# A nanobody against the Streptomyces acetylase RimI

The nanobody covered a mostly helical surface of Streptomyces RimI, the ribosomal protein S18 acetylase. The patch joined a loop near the N-terminus, the helix that follows it, and a second helical stretch where leucine and alanine lie among charged and polar side chains. All structures and binding changes described here were computed, and none was measured.

Target sequence: MPLSFETDPAITRELSDGLSSLWADVTNADGAVGFLPPVTPEDIRPDLLNHLAAVDSGRTRMLIGRDETGAVAASAFLALNAHRLKRHWCSVYTVMVHPGAQGKGHGRDLMSAVEKAARDIDGITALRLSCRGGLGLERFYVSCGYHEVGRLPQAIMVSEDDFRDDVTFWLSLT

Starting nanobody: DVQLVESGGGLVQPGGSLRLSCAASESILSNALLAWYRQGPGEQRELVAVIYVGGDQEYADSVKGRFTISRDNAKNMVYLLMSNLRPEDTAVYYCNRLYYSPWGQGTQVTVSS

Residues are numbered sequentially along each chain, without an antibody numbering scheme. In the starting model, the binder's CDR2 lay along target I11, T12, R13 and S16 and reached R45. CDR1 met target I11, L52 and D56, while CDR3 covered target L49, N50, A53, D56 and R59. Every edit was made in the binder, and each step was compared with the running best, initially the starting design.

## Step 1: A32->N + Y52->N + R97->N

A32->N + Y52->N + R97->N was computed to be strongly unfavorable, and no reliable pose emerged. Binder Y52 in CDR2 had rested against target I11, T12, R13 and S16, hydrogen bonding to the serine. R97 in CDR3 had formed a salt bridge with target D56, which A32 in CDR1 only grazed. Asparagine supplies neither a broad ring nor a positive charge, so either loss could have mattered.

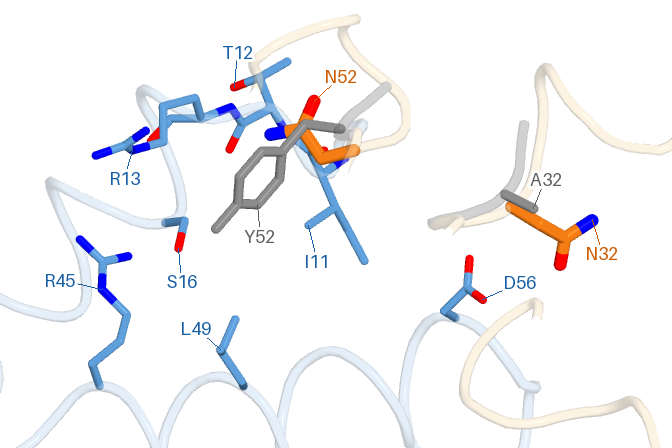
Y52->N and A32->N laid onto the earlier pose near target I11, R13, S16 and D56, with old side chains gray, new ones orange and target residues blue. Each close-up shows one of several predicted models, with close polar atoms joined by dashes; the description keeps to bonds found in a majority of the models.

## Step 2: Y52->I + V53->G

The calculation disfavored Y52->I + V53->G. Binder I52 kept only the contact with target R13, and G53 lost valine's packing and backbone hydrogen bond with target I11. Binder N31 and A32 gained contacts with target D56, and A32 with I11, but L33 stopped packing on that aspartate and R97 lost its salt bridge. Trimming CDR2 seemed to have disturbed the neighboring loops as well.

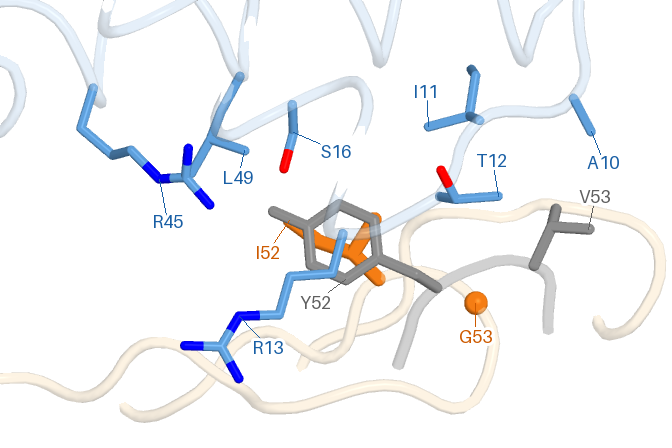
Y52->I and V53->G beside target I11, T12, R13 and S16.

## Step 3: L33->N + Y52->R + Y100->A

L33->N + Y52->R + Y100->A was heavily disfavored, leaving the binder without a dependable placement. Binder L33 in CDR1 had nestled against target I11, L52 and D56, and Y100 in CDR3 against target R59. The edits put an amide on a largely nonpolar spot, brought a positive charge near target R13 and removed the ring beside R59. Any of these might have contributed.

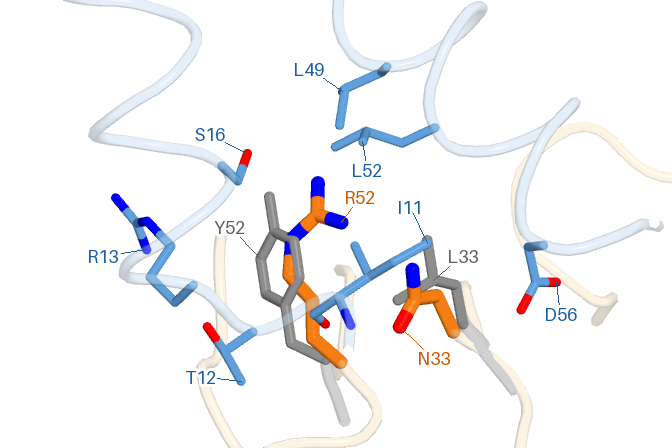
Y52->R and L33->N laid onto the earlier pose near target I11, R13, S16, L52 and D56.

## Step 4: L33->H + L98->N + Y99->W

L33->H + L98->N + Y99->W also came out as strongly unfavorable, with no trustworthy pose. In CDR3, binder L98 had covered target L49 and A53, and Y99 had lain over L49, N50 and A53. Greater polarity at 33 and 98 plausibly suited this greasy helix face poorly, and tryptophan may have crowded it, but the effects could not be separated.

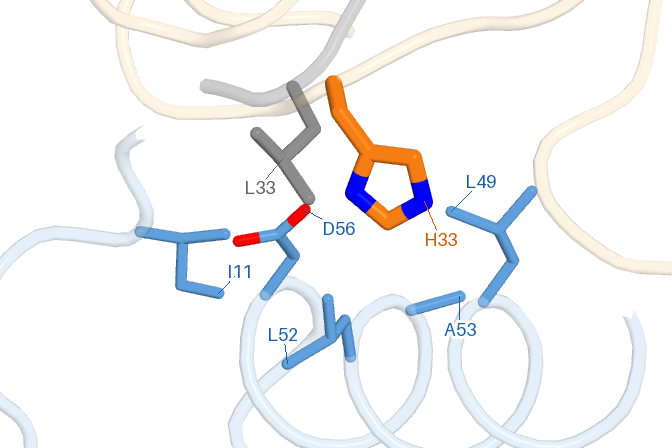
L33->H with target I11, L49, L52, A53 and D56.

## Step 5: L33->R

On its own, L33->R was computed to be highly unfavorable, and the model could not settle on a pose. Arginine might in principle have paired with target D56, but it replaced a leucine lying against target I11 and L52. The likely inference was that this spot needed compact hydrocarbon more than a partner for the nearby charge.

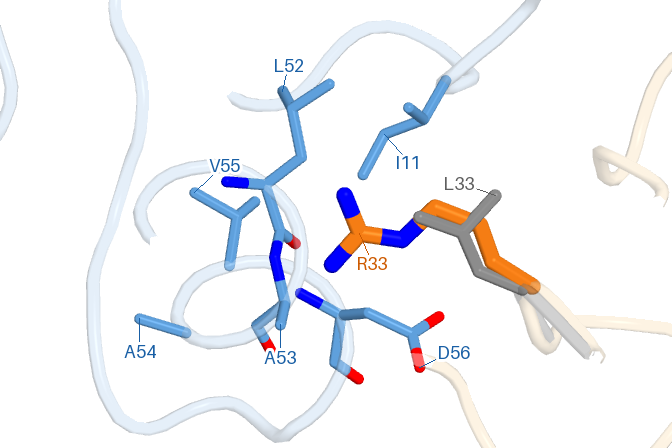
L33->R laid onto the earlier pose near target I11, L52, A53 and D56.

## Step 6: G55->D

G55->D was favored by the calculation and became the running best. Neither glycine nor aspartate at this CDR2 position made a lasting contact with the target, so the contacts did not explain the gain. An effect on loop shape or long-range charge was possible.

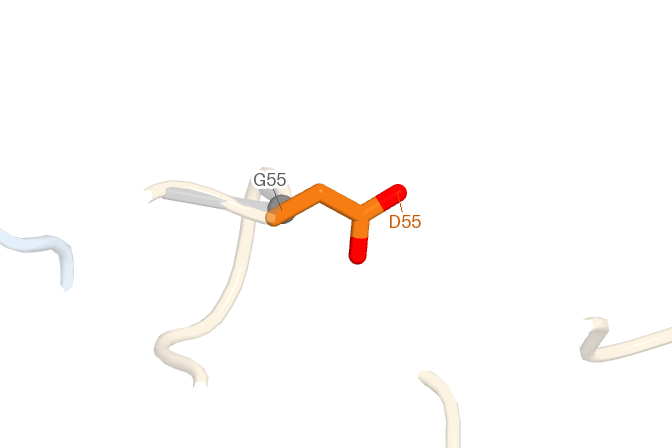
G55->D, with no target residue close enough to be drawn.

## Step 7: A32->R + V53->T + G54->D

A32->R + V53->T + G54->D was computed to be favorable, and all three edits were carried forward. Binder R32 donated a hydrogen bond to the backbone of target D56, which alanine had hardly reached. T53 preserved valine's packing and backbone pairing with target I11 and added a hydrogen bond to that residue's backbone. D54 lay against target T12, where glycine had made no regular contact.

Threonine has nearly the shape of valine but carries a hydroxyl, which suits an exposed loop backbone. Still, no single edit could be credited.

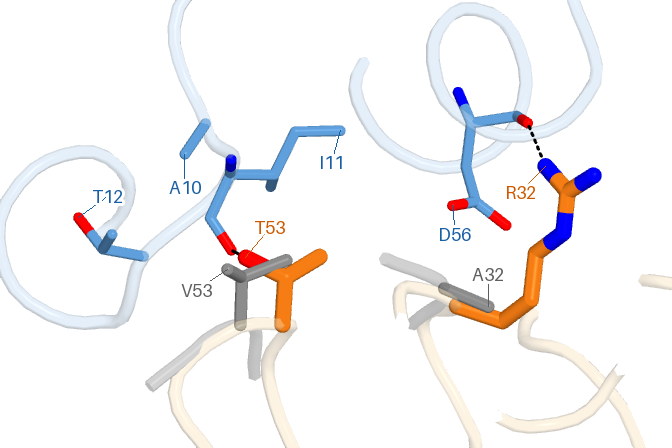
V53->T and A32->R beside target A10, I11, T12 and D56.

## Step 8: L33->Y + D54->N

For L33->Y + D54->N, the computed effect was sharply unfavorable and no credible pose remained. Binder D54 had touched target T12, and asparagine kept its size while removing the charge. Tyrosine was the more drastic substitution, and its ring may not have fitted where leucine met target I11 and L52, though the pair left that unproven.

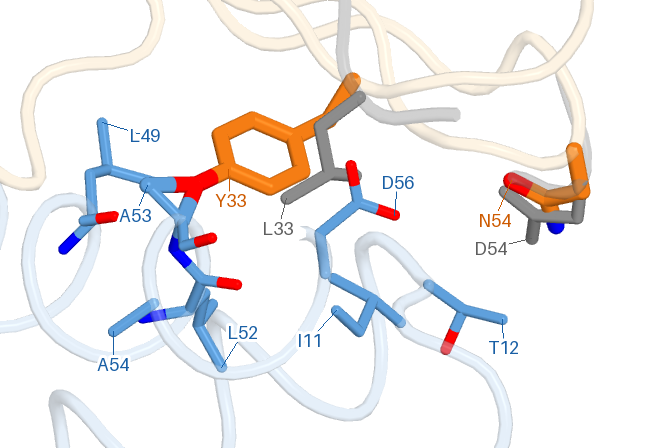
L33->Y and D54->N with target I11, T12, L52 and D56.

## Step 9: D56->N + Q57->S

The calculation favored D56->N + Q57->S, which joined the running best. Binder N56 lay against target R13 just as the binder's aspartate had, and S57 kept the backbone hydrogen bond that glutamine had made to R13. The unchanged contacts offered no explanation. The binder's aspartate had formed no salt bridge with that arginine, so its charge may have been dispensable.

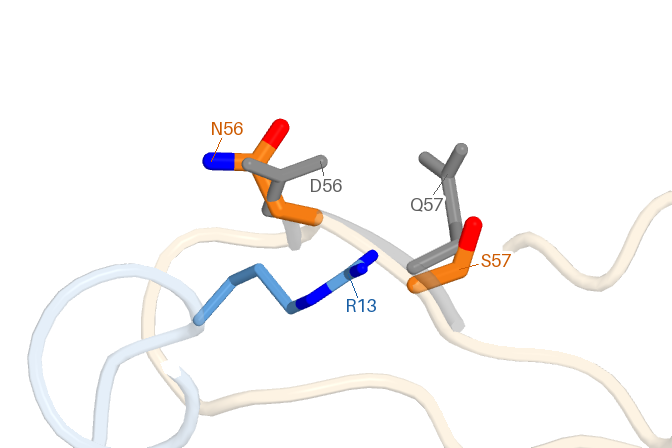
D56->N and Q57->S beside target R13.

## Step 10: N31->G

N31->G was computed to be essentially neutral and was not adopted. Asparagine and glycine at this CDR1 position both just brushed target D56, suggesting that the side chain contributed little.

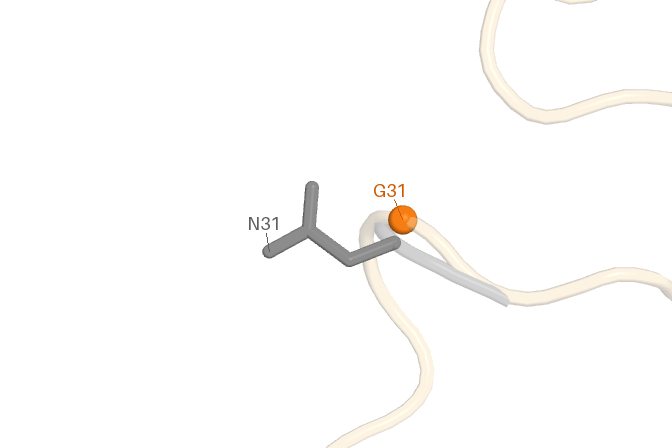
N31->G, with no target residue near enough to be shown.

## Step 11: L29->F + L34->G

With L29->F + L34->G, the calculation found no appreciable change, and the running best stood. Neither CDR1 position engaged the target consistently before or after, although binder R32 gained packing against target D56. This said little about folding, which a glycine in place of a leucine can destabilize.

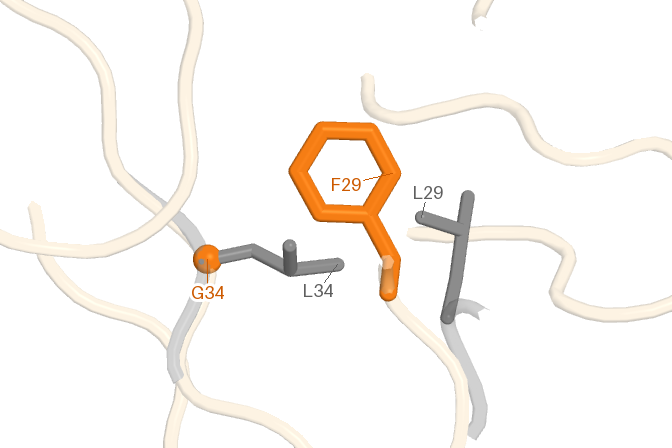
L29->F and L34->G, with no target residue within drawing distance.

## Step 12: D54->N + S57->N

D54->N + S57->N was disfavored by the calculation. Binder N54 still met target T12, and N57 still hydrogen bonded to target R13 through its backbone, so the contacts left the decline unexplained. Either the lost charge at 54 or the different side chain at 57 could have been responsible.

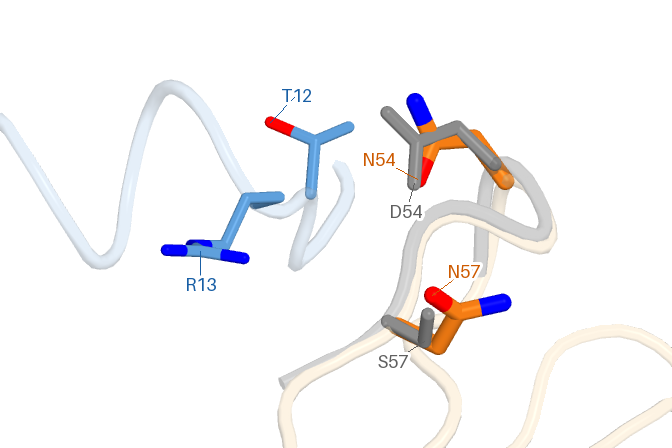
D54->N and S57->N beside target T12 and R13.

## Step 13: R32->G + L33->I + S57->T

R32->G + L33->I + S57->T was computed to be unfavorable. Binder I33 retained the packing on target I11, L52 and D56 but lacked leucine's backbone hydrogen bond to D56. Arginine 32 by now only skimmed that aspartate, as did the glycine replacing it, and T57 kept the backbone bond to target R13. Isoleucine's branching close to the main chain may have shifted CDR1, although the other edits could have shared the cost.

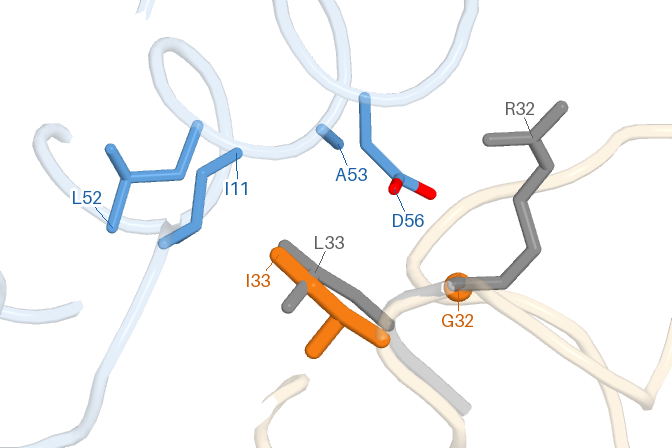
L33->I and R32->G with target I11, L52, A53 and D56.

## Step 14: R32->L + L33->F + Y52->F

The calculation strongly disfavored R32->L + L33->F + Y52->F and gave no convincing pose. Binder R32 had been only marginally in contact with target D56. Phenylalanine at 52 removed the hydroxyl suited to bonding with target S16, while at 33 it put a rigid ring against target I11 and L52. The result suggested, without isolating the cause, that hydrophobicity alone was not enough at these positions.

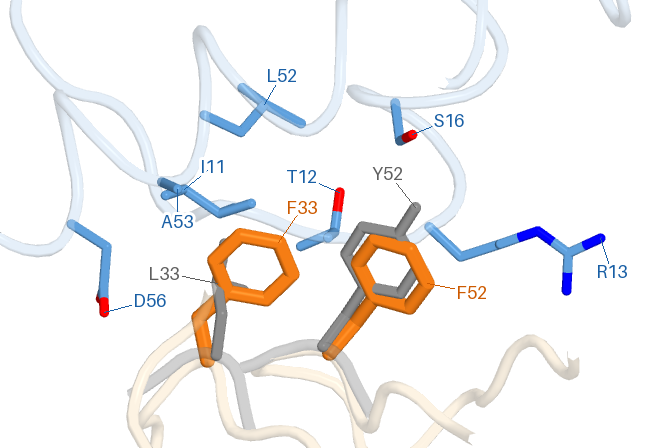
Y52->F and L33->F with target I11, R13, S16, L52 and D56.

## Step 15: N56->W

N56->W was computed to be unfavorable. Binder W56 lay against target R13, as asparagine had, but Y52 lost its packing on that arginine and S57 lost its backbone hydrogen bond to it. Tryptophan can stack well with arginine, yet here its bulk apparently displaced its neighbors' interactions.

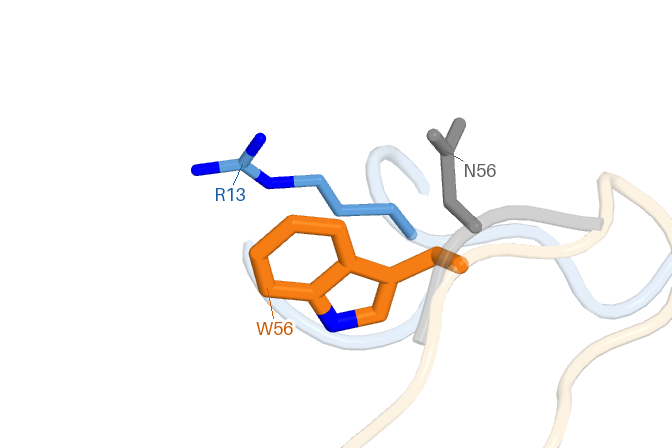
N56->W beside target R13.

## The best design

The best design was the one reached at step 9, carrying A32->R + V53->T + G54->D + G55->D + D56->N + Q57->S. Its predicted binding was far better than that of the start, and its interface was modelled with confidence.

Final nanobody: DVQLVESGGGLVQPGGSLRLSCAASESILSNRLLAWYRQGPGEQRELVAVIYTDDNSEYADSVKGRFTISRDNAKNMVYLLMSNLRPEDTAVYYCNRLYYSPWGQGTQVTVSS

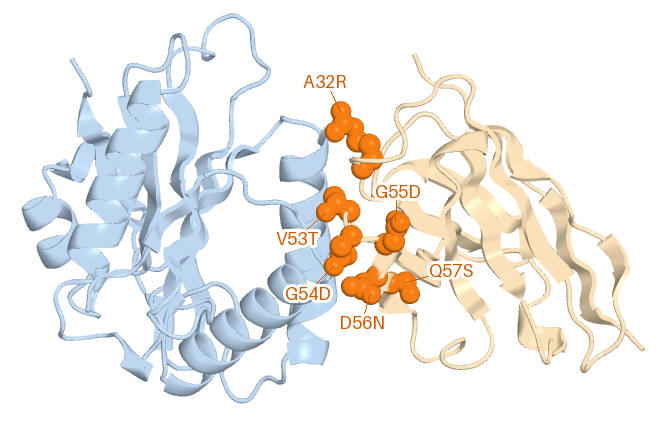
The whole final complex, with the target pale blue, the binder pale orange and side chains that differ from the start as orange spheres.

## What this target wants from a binder

The predictions favored leucine at binder position 33, against target I11, L52 and D56, and tyrosine at 52, spanning target I11 to R13 and bonding to S16. Every variant that replaced either fared worse, though only L33->R was tried alone.

Around these, the favored design paired binder R97 with target D56 and binder E58 with target R45, while L98 and Y99 covered the nonpolar face at target L49 and A53. These requirements were less certain, since E58 was never edited and the others changed only in combinations. Binder Y100's initial contact with target R59 did not persist.

In CDR2, the calculation preferred small, polar or acidic side chains: T53 bonding to the backbone of target I11, D54 on target T12, D55 without direct contact, and N56 and S57 beside target R13. Binder R32 arrived in a favored combination but held no firm final contact, and the edits at 29, 31 and 34 made little difference.

The predictions argued against polar, charged or aromatic residues at binder position 33, against stripping side-chain bulk from 52 and 53 together, and against a large ring at 56 that crowded the contacts around target R13.